Researcher: The target is caspase recruitment domain family member 18, from Boreoeutheria: MADKTLRKKRNLFIHSVGEGTINALLDDLLEDGVISQEEMYKVRYENSTVMDKARVLIDFVIGKGPRASQKFIKHLCEEDPELAWKLCLHL

The starting binder is a nanobody, with residues numbered sequentially along each chain: QVQLQESGGGLVQPGGSLRLSCAASGSTISGKLVGWYRQAPGKQREPVAISVSVGTTLYAEPVKGRFTISRDNAQNKVYLQMNSLKPEDTAVYYCWLQDLDEWQQSWGQGTQVTVSS

Computed backbone of the complex, before any changes:
Amino acid sequence: MADKTLRKKRNLFIHSVGEGTINALLDDLLEDGVISQEEMYKVRYENSTVMDKARVLIDFVIGKGPRASQKFIKHLCEEDPELAWKLCLHL
Amino acid sequence: QVQLQESGGGLVQPGGSLRLSCAASGSTISGKLVGWYRQAPGKQREPVAISVSVGTTLYAEPVKGRFTISRDNAQNKVYLQMNSLKPEDTAVYYCWLQDLDEWQQSWGQGTQVTVSS
């Protein structure tokens, strides 16, 4: 299931993702209703490092379950296909 | 569900070229990830090339600059142009599709590519 896949790839995502990709994912997930405005605000503005933003974001998504995780993976493949390849999320 | 059928495999000398084709039926490839995996004897199946969208493609490092994936959404086909073939490219090549909305994958039956003198 997609949330288990994200859980396995959590550390690699956190250490590999750039801020530009995080911002694109936030916009996509907000539009999809996967995250709230409050959650988007916390990731974007209440975490100072890129790694902390990544950590908070992926943990929000994982905690919301397999459908939220599927949408996250879809957006990541579209927004940062090289990172998605590195994480083997296209499987 | 989507059915995938490969063609174009064969025996070729090192340095040669082949073009693989994959015909999809049962659903459109538009909006889906499509690509090619390969499996050599005794090895795990590995990704070779993936088309994320019309303008976005990714390649495994050993094939960069030698292989080109393309998709034709109108004809529901995926292609792999393989140039400068090497013996280590010898494998069964599988057409692959991933529907991320349904979290479903589809695989072709595979086509053999053999690169040998």
């Amino acid at each position: 299931m997609a949330d288990k896949t994200l859980r396995k790839k959590r550390n690699l995502f956190i250490h590999s993702v750039g801020e530009g990709t995080i911002n694109a994912l936030l916009d996509d997930l907000l539009e999809d209703g996967v995250i709230s405005q409050e959650e988007m605000y916390k990731v974007r503005y209440e975490n100072s490092t890129v790694m902390d933003k990544a950590r908070v974001l992926i943990d929000f998504v994982i905690g919301k379950g397999p459908r939220a995780s599927q949408k996250f993976i879809k957006h990541l493949c579209e927004e940062d296909p090289e990172l998605a390849w590195k994480l083997c999320l296209h499987l | 569900q989507v059915q995938l059928q490969e063609s174009g495999g064969g025996l070729v000398q090192p340095g040669g070229s082949l073009r693989l084709s994959c015909a999809a039926s049962g659903s459109t490839i538009s909006g889906k990830l499509v690509g090619w995996y390969r499996q050599a004897p005794g090895k795990q199946r590995e990704p070779v090339a993936i088309s994320v969208s019309v303008g976005t493609t990714l390649y495994a490092e050993p094939v960069k600059g030698r292989f080109t994936i393309s998709r034709d959404n109108a004809q529901n086909k995926v292609y792999l142009q393989m140039n400068s073939l090497k013996p280590e490219d010898t494998a069964v090549y599988y057409c692959w599709l991933q529907d991320l909305d349904e979290w479903q994958q589809s695989w072709g039956q595979g086509t053999q590519v053999t690169v040998s003198s």

Modeller: All structures here, and all verdicts on binding, are computed rather than measured.

Researcher: In the computational model, does the first trial, binder substitutions W96Q, L100H and W103F, tighten or loosen the complex?

Modeller: It loosens the modelled complex greatly. In the binder's CDR3 loop, L100 originally rests against target K74 and C77, W103 meets target A2, Q70 and I73, and W96 has no stable partner. The variant cannot be placed reliably, so the cause is unclear. The starting design remains the template, our running best.

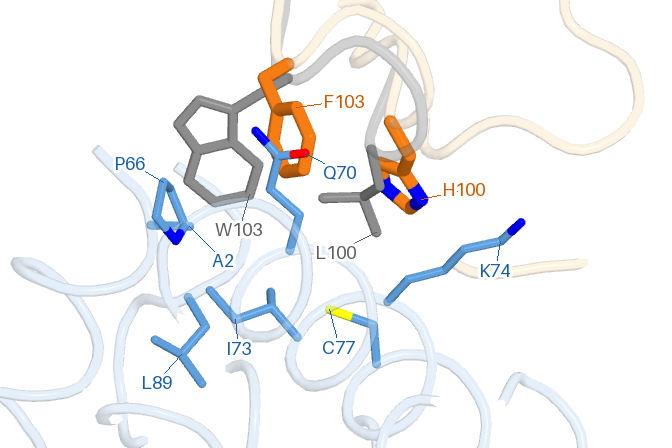
W103F and L100H overlaid on the template's pose near target A2, Q70, I73 and K74, with old side chains gray, new ones orange and target residues blue. These views use one predicted model apiece and draw its polar contacts as dashes; some don't hold up in repeat predictions, and the text doesn't count them.

Researcher: Is predicted binding stronger or weaker with L58I and L100V?

Modeller: Much weaker. The template's L58, in CDR2, lies against target P81, E82 and W85. Both replacements stay hydrophobic but branch closer to the backbone, and no dependable structure shows how they fit.

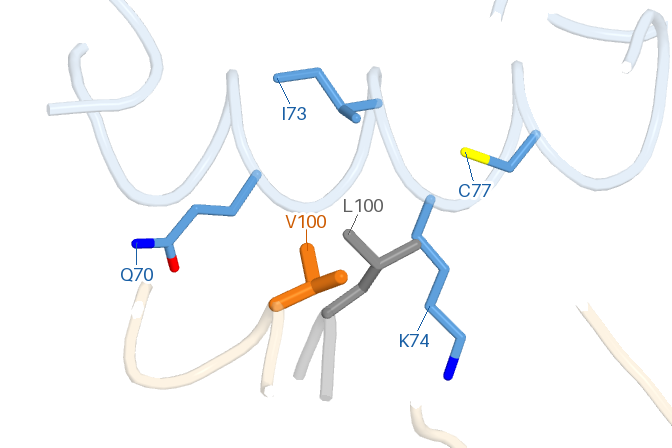
L100V beside target Q70, I73, K74 and C77.

Researcher: Would I50G with L100V tighten or loosen the predicted grip?

Modeller: Loosen it. Glycine removes the CDR2 side chain that meets target W85, while valine shortens the one beside target K74 and C77. The resulting binding geometry is uncertain.

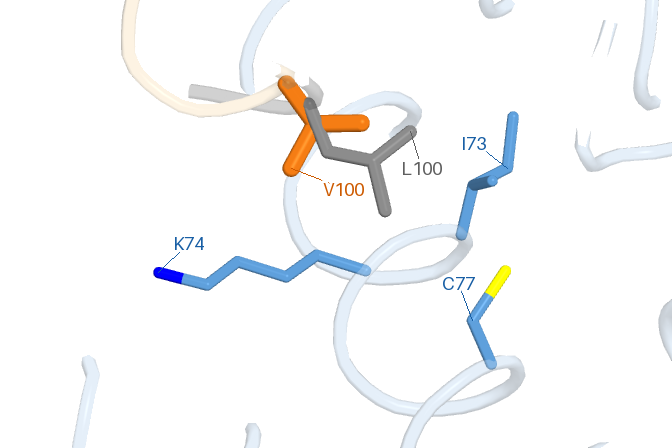
L100V overlaid on the template's pose beside target I73, K74 and C77.

Researcher: If L100V were made alone, would the binder lose grip?

Modeller: Yes, its predicted grip loosens sharply, with no reliable placement. This template seems to need leucine's reach or shape near target K74 and C77. The previous trial's smaller loss suggests that I50G softens the damage.

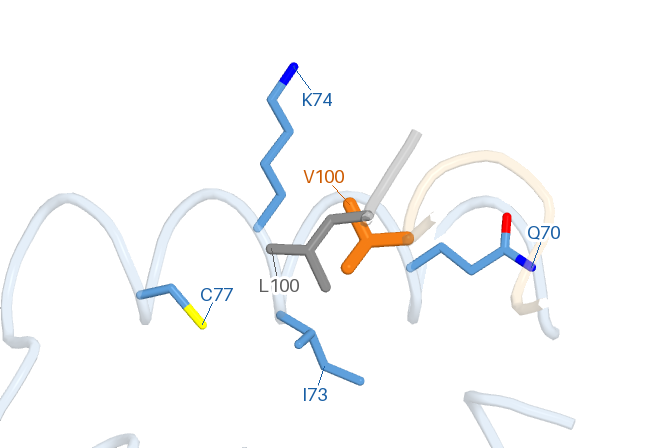
L100V with target Q70, I73, K74 and C77.

Researcher: How do I50G, S53N and Q98F change binding?

Modeller: They boost predicted binding, and this becomes the template. Binder F98 settles against target L91, which glutamine only grazed, a plausible hydrophobic match. G50 now just brushes target W85, and position 53, previously unengaged, skims target C77 and P81.

Elsewhere, binder L33 gains target C88, V52 gains target W85, and the L100 backbone hydrogen-bonds to target Q70, although binder L58, L100 and D101 each lose some packing. Removing isoleucine may let the surfaces resettle, but no single substitution can take the credit.

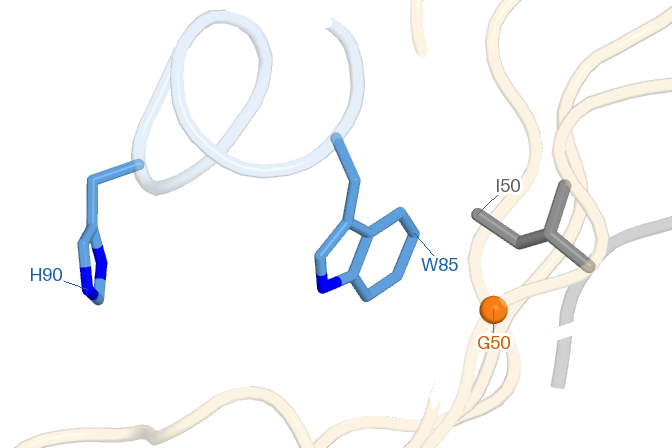
I50G near target W85 and H90.

Researcher: Does W96I make the binder stickier?

Modeller: No, less sticky in the prediction. Binder W96 contacts target W85 in this template, whereas isoleucine meets target L91. The binder shifts, its L33 leaving target C88 and its V52 leaving target W85. The broad tryptophan ring may help set the orientation.

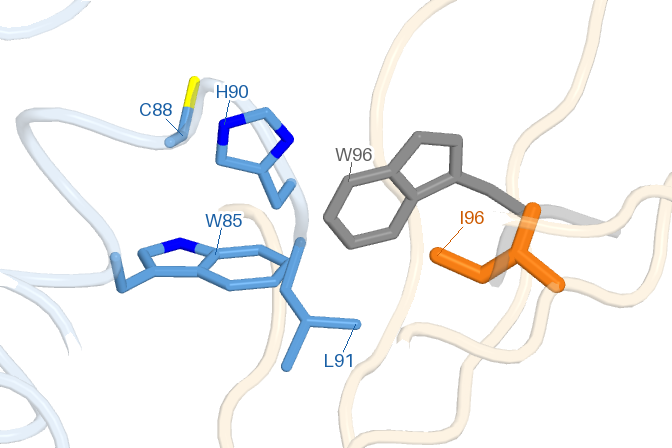
W96I among target W85, C88, H90 and L91.

Researcher: Do V52F, W96F and D101G tighten or loosen the modelled complex?

Modeller: They loosen it. Binder F52 keeps target C77 and P81 but loses W85, which the binder's smaller F96 hardly reaches. Glycine removes D101's salt bridge to target K74, and the backbone hydrogen bond to target Q70 also goes. Either lost packing or lost charge pairing could contribute.

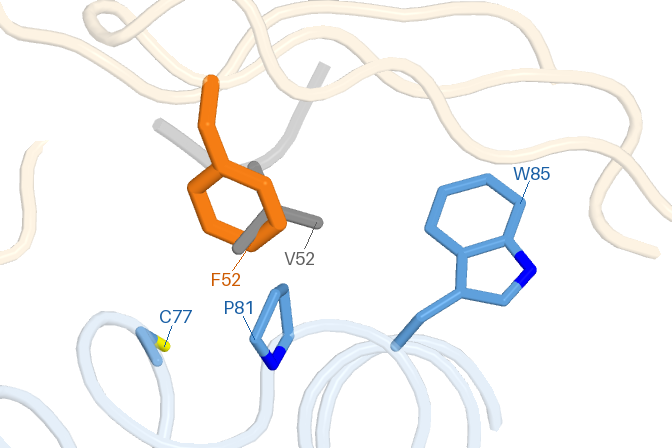
V52F beside target C77, P81 and W85.

Researcher: Is binding expected to be stronger or weaker with F98Y and L100I?

Modeller: Far weaker. Tyrosine adds a hydroxyl to the ring facing target L91, and isoleucine moves a branch beside target K74. Without a trustworthy pose, neither can be singled out.

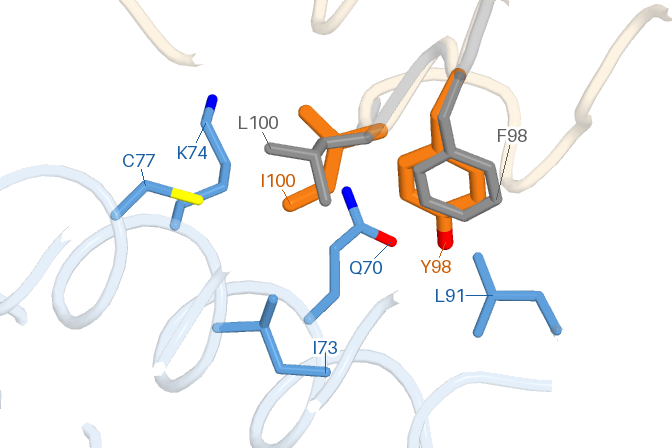
L100I and F98Y overlaid on the template's pose near target Q70, K74 and L91.

Researcher: Would L33Y, F98M and W103F tighten or loosen the grip?

Modeller: Loosen it, by prediction. Binder position 33, in CDR1, trades target C88 for C77. M98 gives up target L91 and only grazes H90, while F103 keeps target A2 and I73 but misses M1 and T5. Reduced coverage of both ends of the target chain may explain the loss.

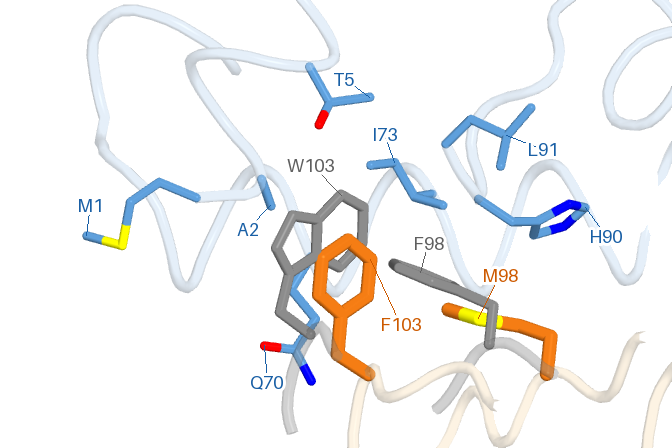
W103F and F98M near target M1, A2, T5, I73, H90 and L91.

Researcher: Would a variant with F98M, W103F and Q105N lose grip?

Modeller: Yes, its modelled grip loosens. Here M98 and F103 keep the template's partners, but the shorter N105 loses a hydrogen bond to the target's L91 backbone, and binder V52 leaves target W85. Keeping the same neighbours may not mean fitting them equally well.

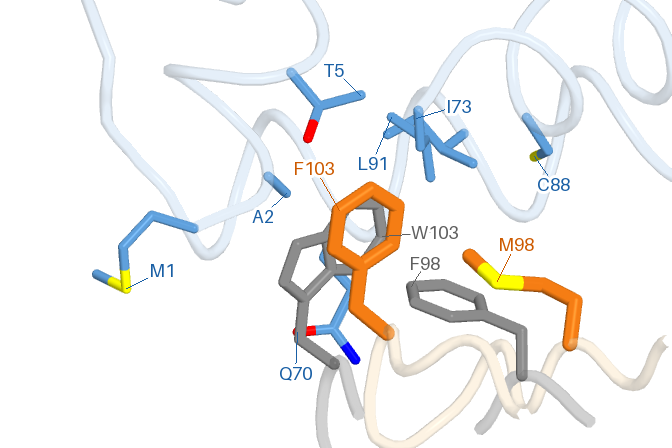
W103F and F98M with target M1, A2, T5, I73, C88 and L91.

Researcher: Briefly, how does L58I alone change binding?

Modeller: It boosts computed binding and joins the template. Isoleucine touches target E82 and W85 just as leucine does, and binder Q105 loses its hydrogen bond to target L91. The contacts do not explain the gain.

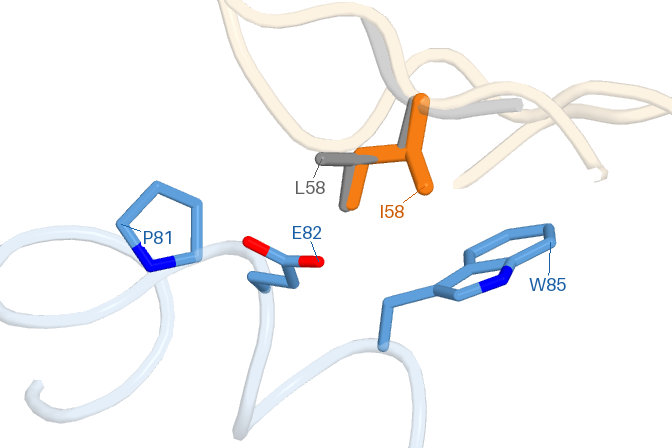
L58I beside target P81, E82 and W85.

Researcher: Do G50L, V52R and N53Y make the binder stickier?

Modeller: No, it is predicted to be far less sticky. In the template, G50 skims target W85, V52 nestles among target C77, P81 and W85, and N53 hydrogen-bonds to the target's C77 backbone. Added bulk and charge may suit this nonpolar patch poorly, though the variant has no convincing pose.

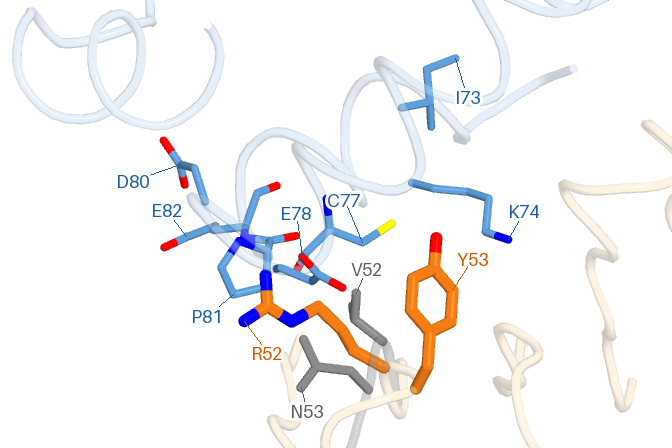
V52R and N53Y overlaid on the template's pose near target C77, E78, D80 and P81.

Researcher: In the model, do G35A, V52L and N53Y tighten or loosen the complex?

Modeller: They loosen it. Binder A35 engages target W85 more than glycine does, but L52 loses target C77. Y53 leans on that cysteine and hydrogen-bonds to the target backbone at K74 instead. The added contacts may not repay disturbing CDR2's fit.

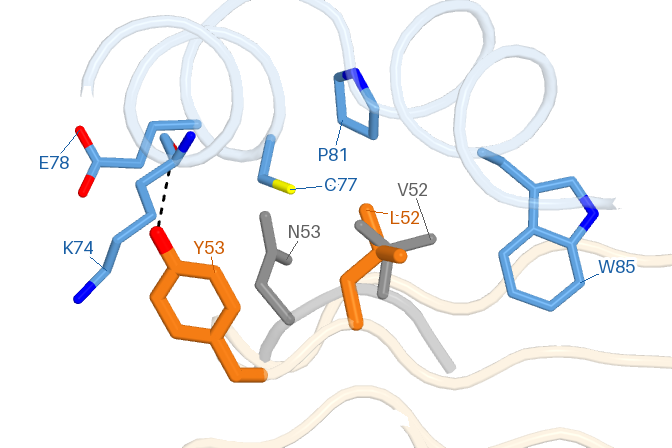
V52L and N53Y near target K74, C77, P81 and W85.

Researcher: Is predicted binding stronger or weaker with L100V and E102R?

Modeller: Stronger, and both enter the template. V100 contacts target I73 as well as K74, without leucine's backbone bond to target Q70, and the binder's G31 backbone gains a hydrogen bond to target K74. Position 102 reverses charge but has no steady partner before or after. Since L100V alone hurt the starting design, its effect may depend on the remodelled interface, or R102 may compensate indirectly.

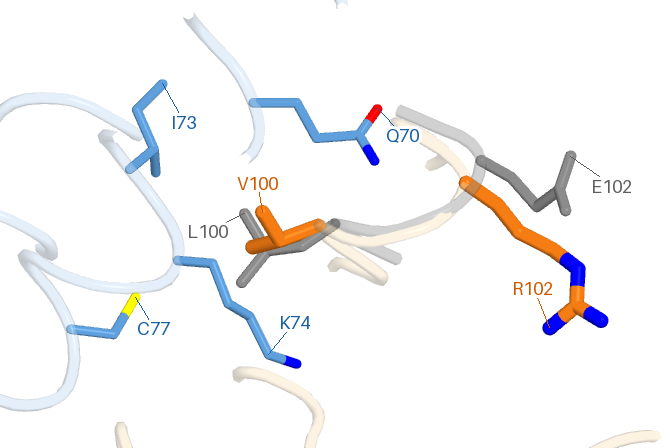
L100V and E102R with target Q70, I73, K74 and C77.

Researcher: Would L33F, G35L and F98V tighten or loosen the grip?

Modeller: Loosen it greatly, in the model. Binder L35 reaches target W85, but F33 loses target C88, and the short V98 loses both target C88 and L91. Binder W96's packing and G31's hydrogen bond also disappear, suggesting that bulk at 35 cannot replace the lost contacts.

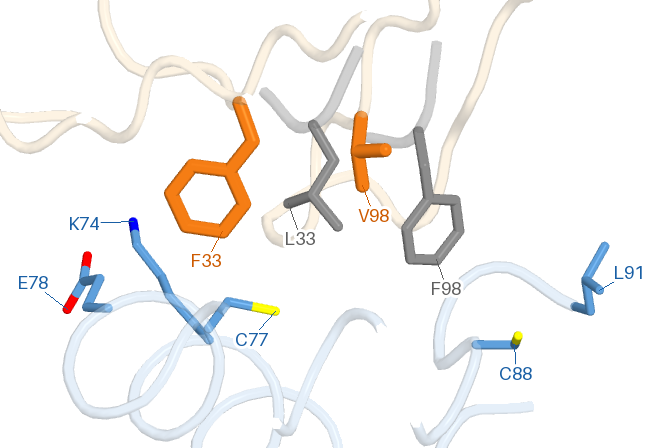
L33F and F98V near target C77, C88 and L91.

Researcher: If F98L and Q105R were made, would the binder lose grip?

Modeller: Yes, a large loss is predicted. Yet L98 retains target C88 and L91, and R105 keeps its contact with target L91 while adding a hydrogen bond to that backbone. Losing the aromatic ring or binder G31's bond to target K74 may matter more.

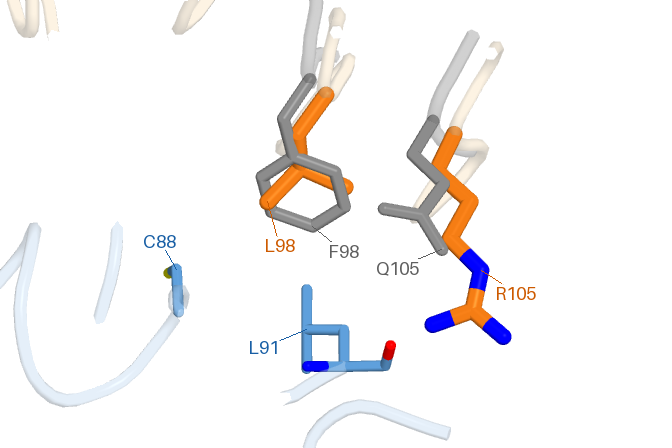
F98L and Q105R beside target C88 and L91.

Researcher: How does Q104V change binding?

Modeller: It erodes predicted binding severely. Neither residue at this CDR3 position steadily touches the target, but binder G31's bond to target K74 vanishes. An indirect effect on loop shape is possible, though local contacts offer no explanation.

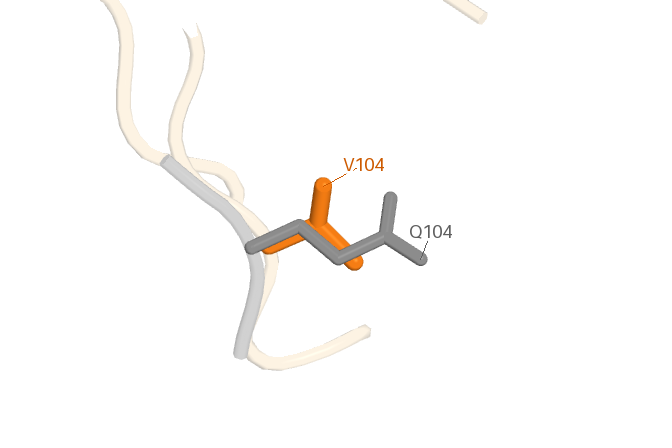
Q104V, with no target residue close enough to draw.

Researcher: Do G31L, V52I and F98L make the binder stickier?

Modeller: No, much less sticky in the model. I52 and L98 keep their partners, and binder W103 gains a hydrogen bond to target T5, but L31 loses the backbone bond to target K74. Glycine may permit a backbone shape that leucine resists, though the other substitutions could share the blame.

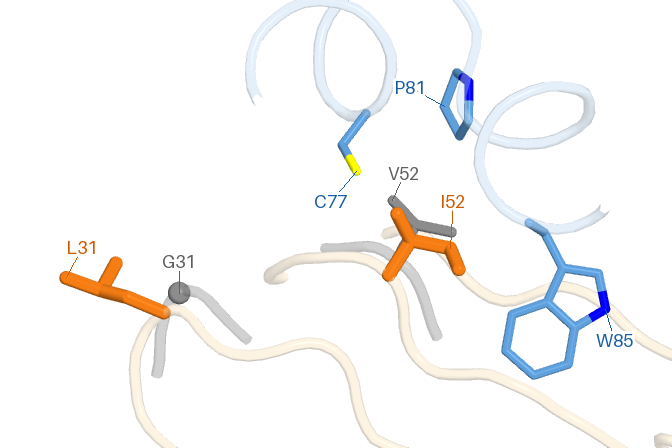
V52I and G31L with target C77, P81 and W85.

Researcher: Do W96L and V100Y tighten or loosen the computed complex?

Modeller: They loosen it greatly. L96 loses target W85, and Y100 keeps target K74 but loses I73. Binder G31, L33 and P47 also shed contacts. Leucine may be too small for its site, or tyrosine too large for the other.

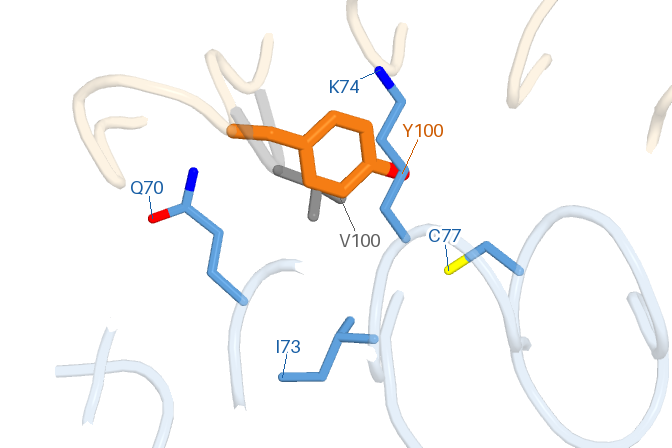
V100Y beside target Q70, I73, K74 and C77.

Researcher: Which design is best overall?

Modeller: The template carrying I50G, S53N, L58I, Q98F, L100V and E102R. It is predicted to bind far better than the start, with moderate confidence in its interface: QVQLQESGGGLVQPGGSLRLSCAASGSTISGKLVGWYRQAPGKQREPVAGSVNVGTTIYAEPVKGRFTISRDNAQNKVYLQMNSLKPEDTAVYYCWLFDVDRWQQSWGQGTQVTVSS

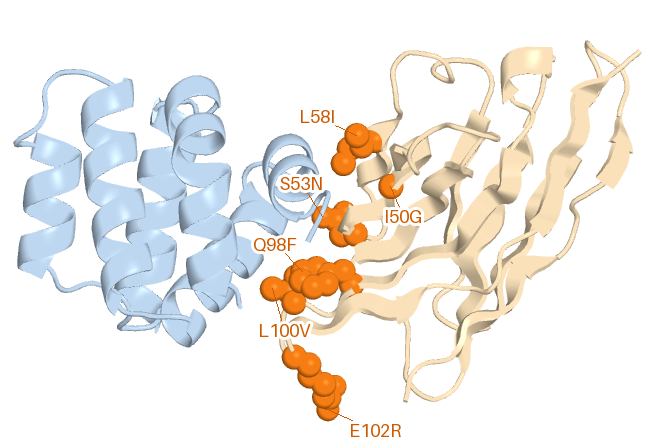
The final complex, target pale blue and binder pale orange, with side chains that differ from the start as orange spheres.

Researcher: What does this target want from a binder?

Modeller: The predictions favor compact hydrophobic side chains at binder 52 and 58 around target P81, E82 and W85, with glycine at nearby binder 50. They favor aromatic rings in CDR3: W96 against target W85, F98 against target C88 and L91, and W103 across target M1, A2, T5, Q70 and I73. Binder L33 spans target C77 and C88. Around target K74, they favor the binder's acidic D101, G31's backbone hydrogen bond and, in this setting alongside R102, a small V100.

They disfavor combinations that shrink those aromatics or enlarge binder 35 and 52, although grouped substitutions leave individual blame uncertain. They also disfavor valine at binder 104, even though that position makes no steady contact with the target.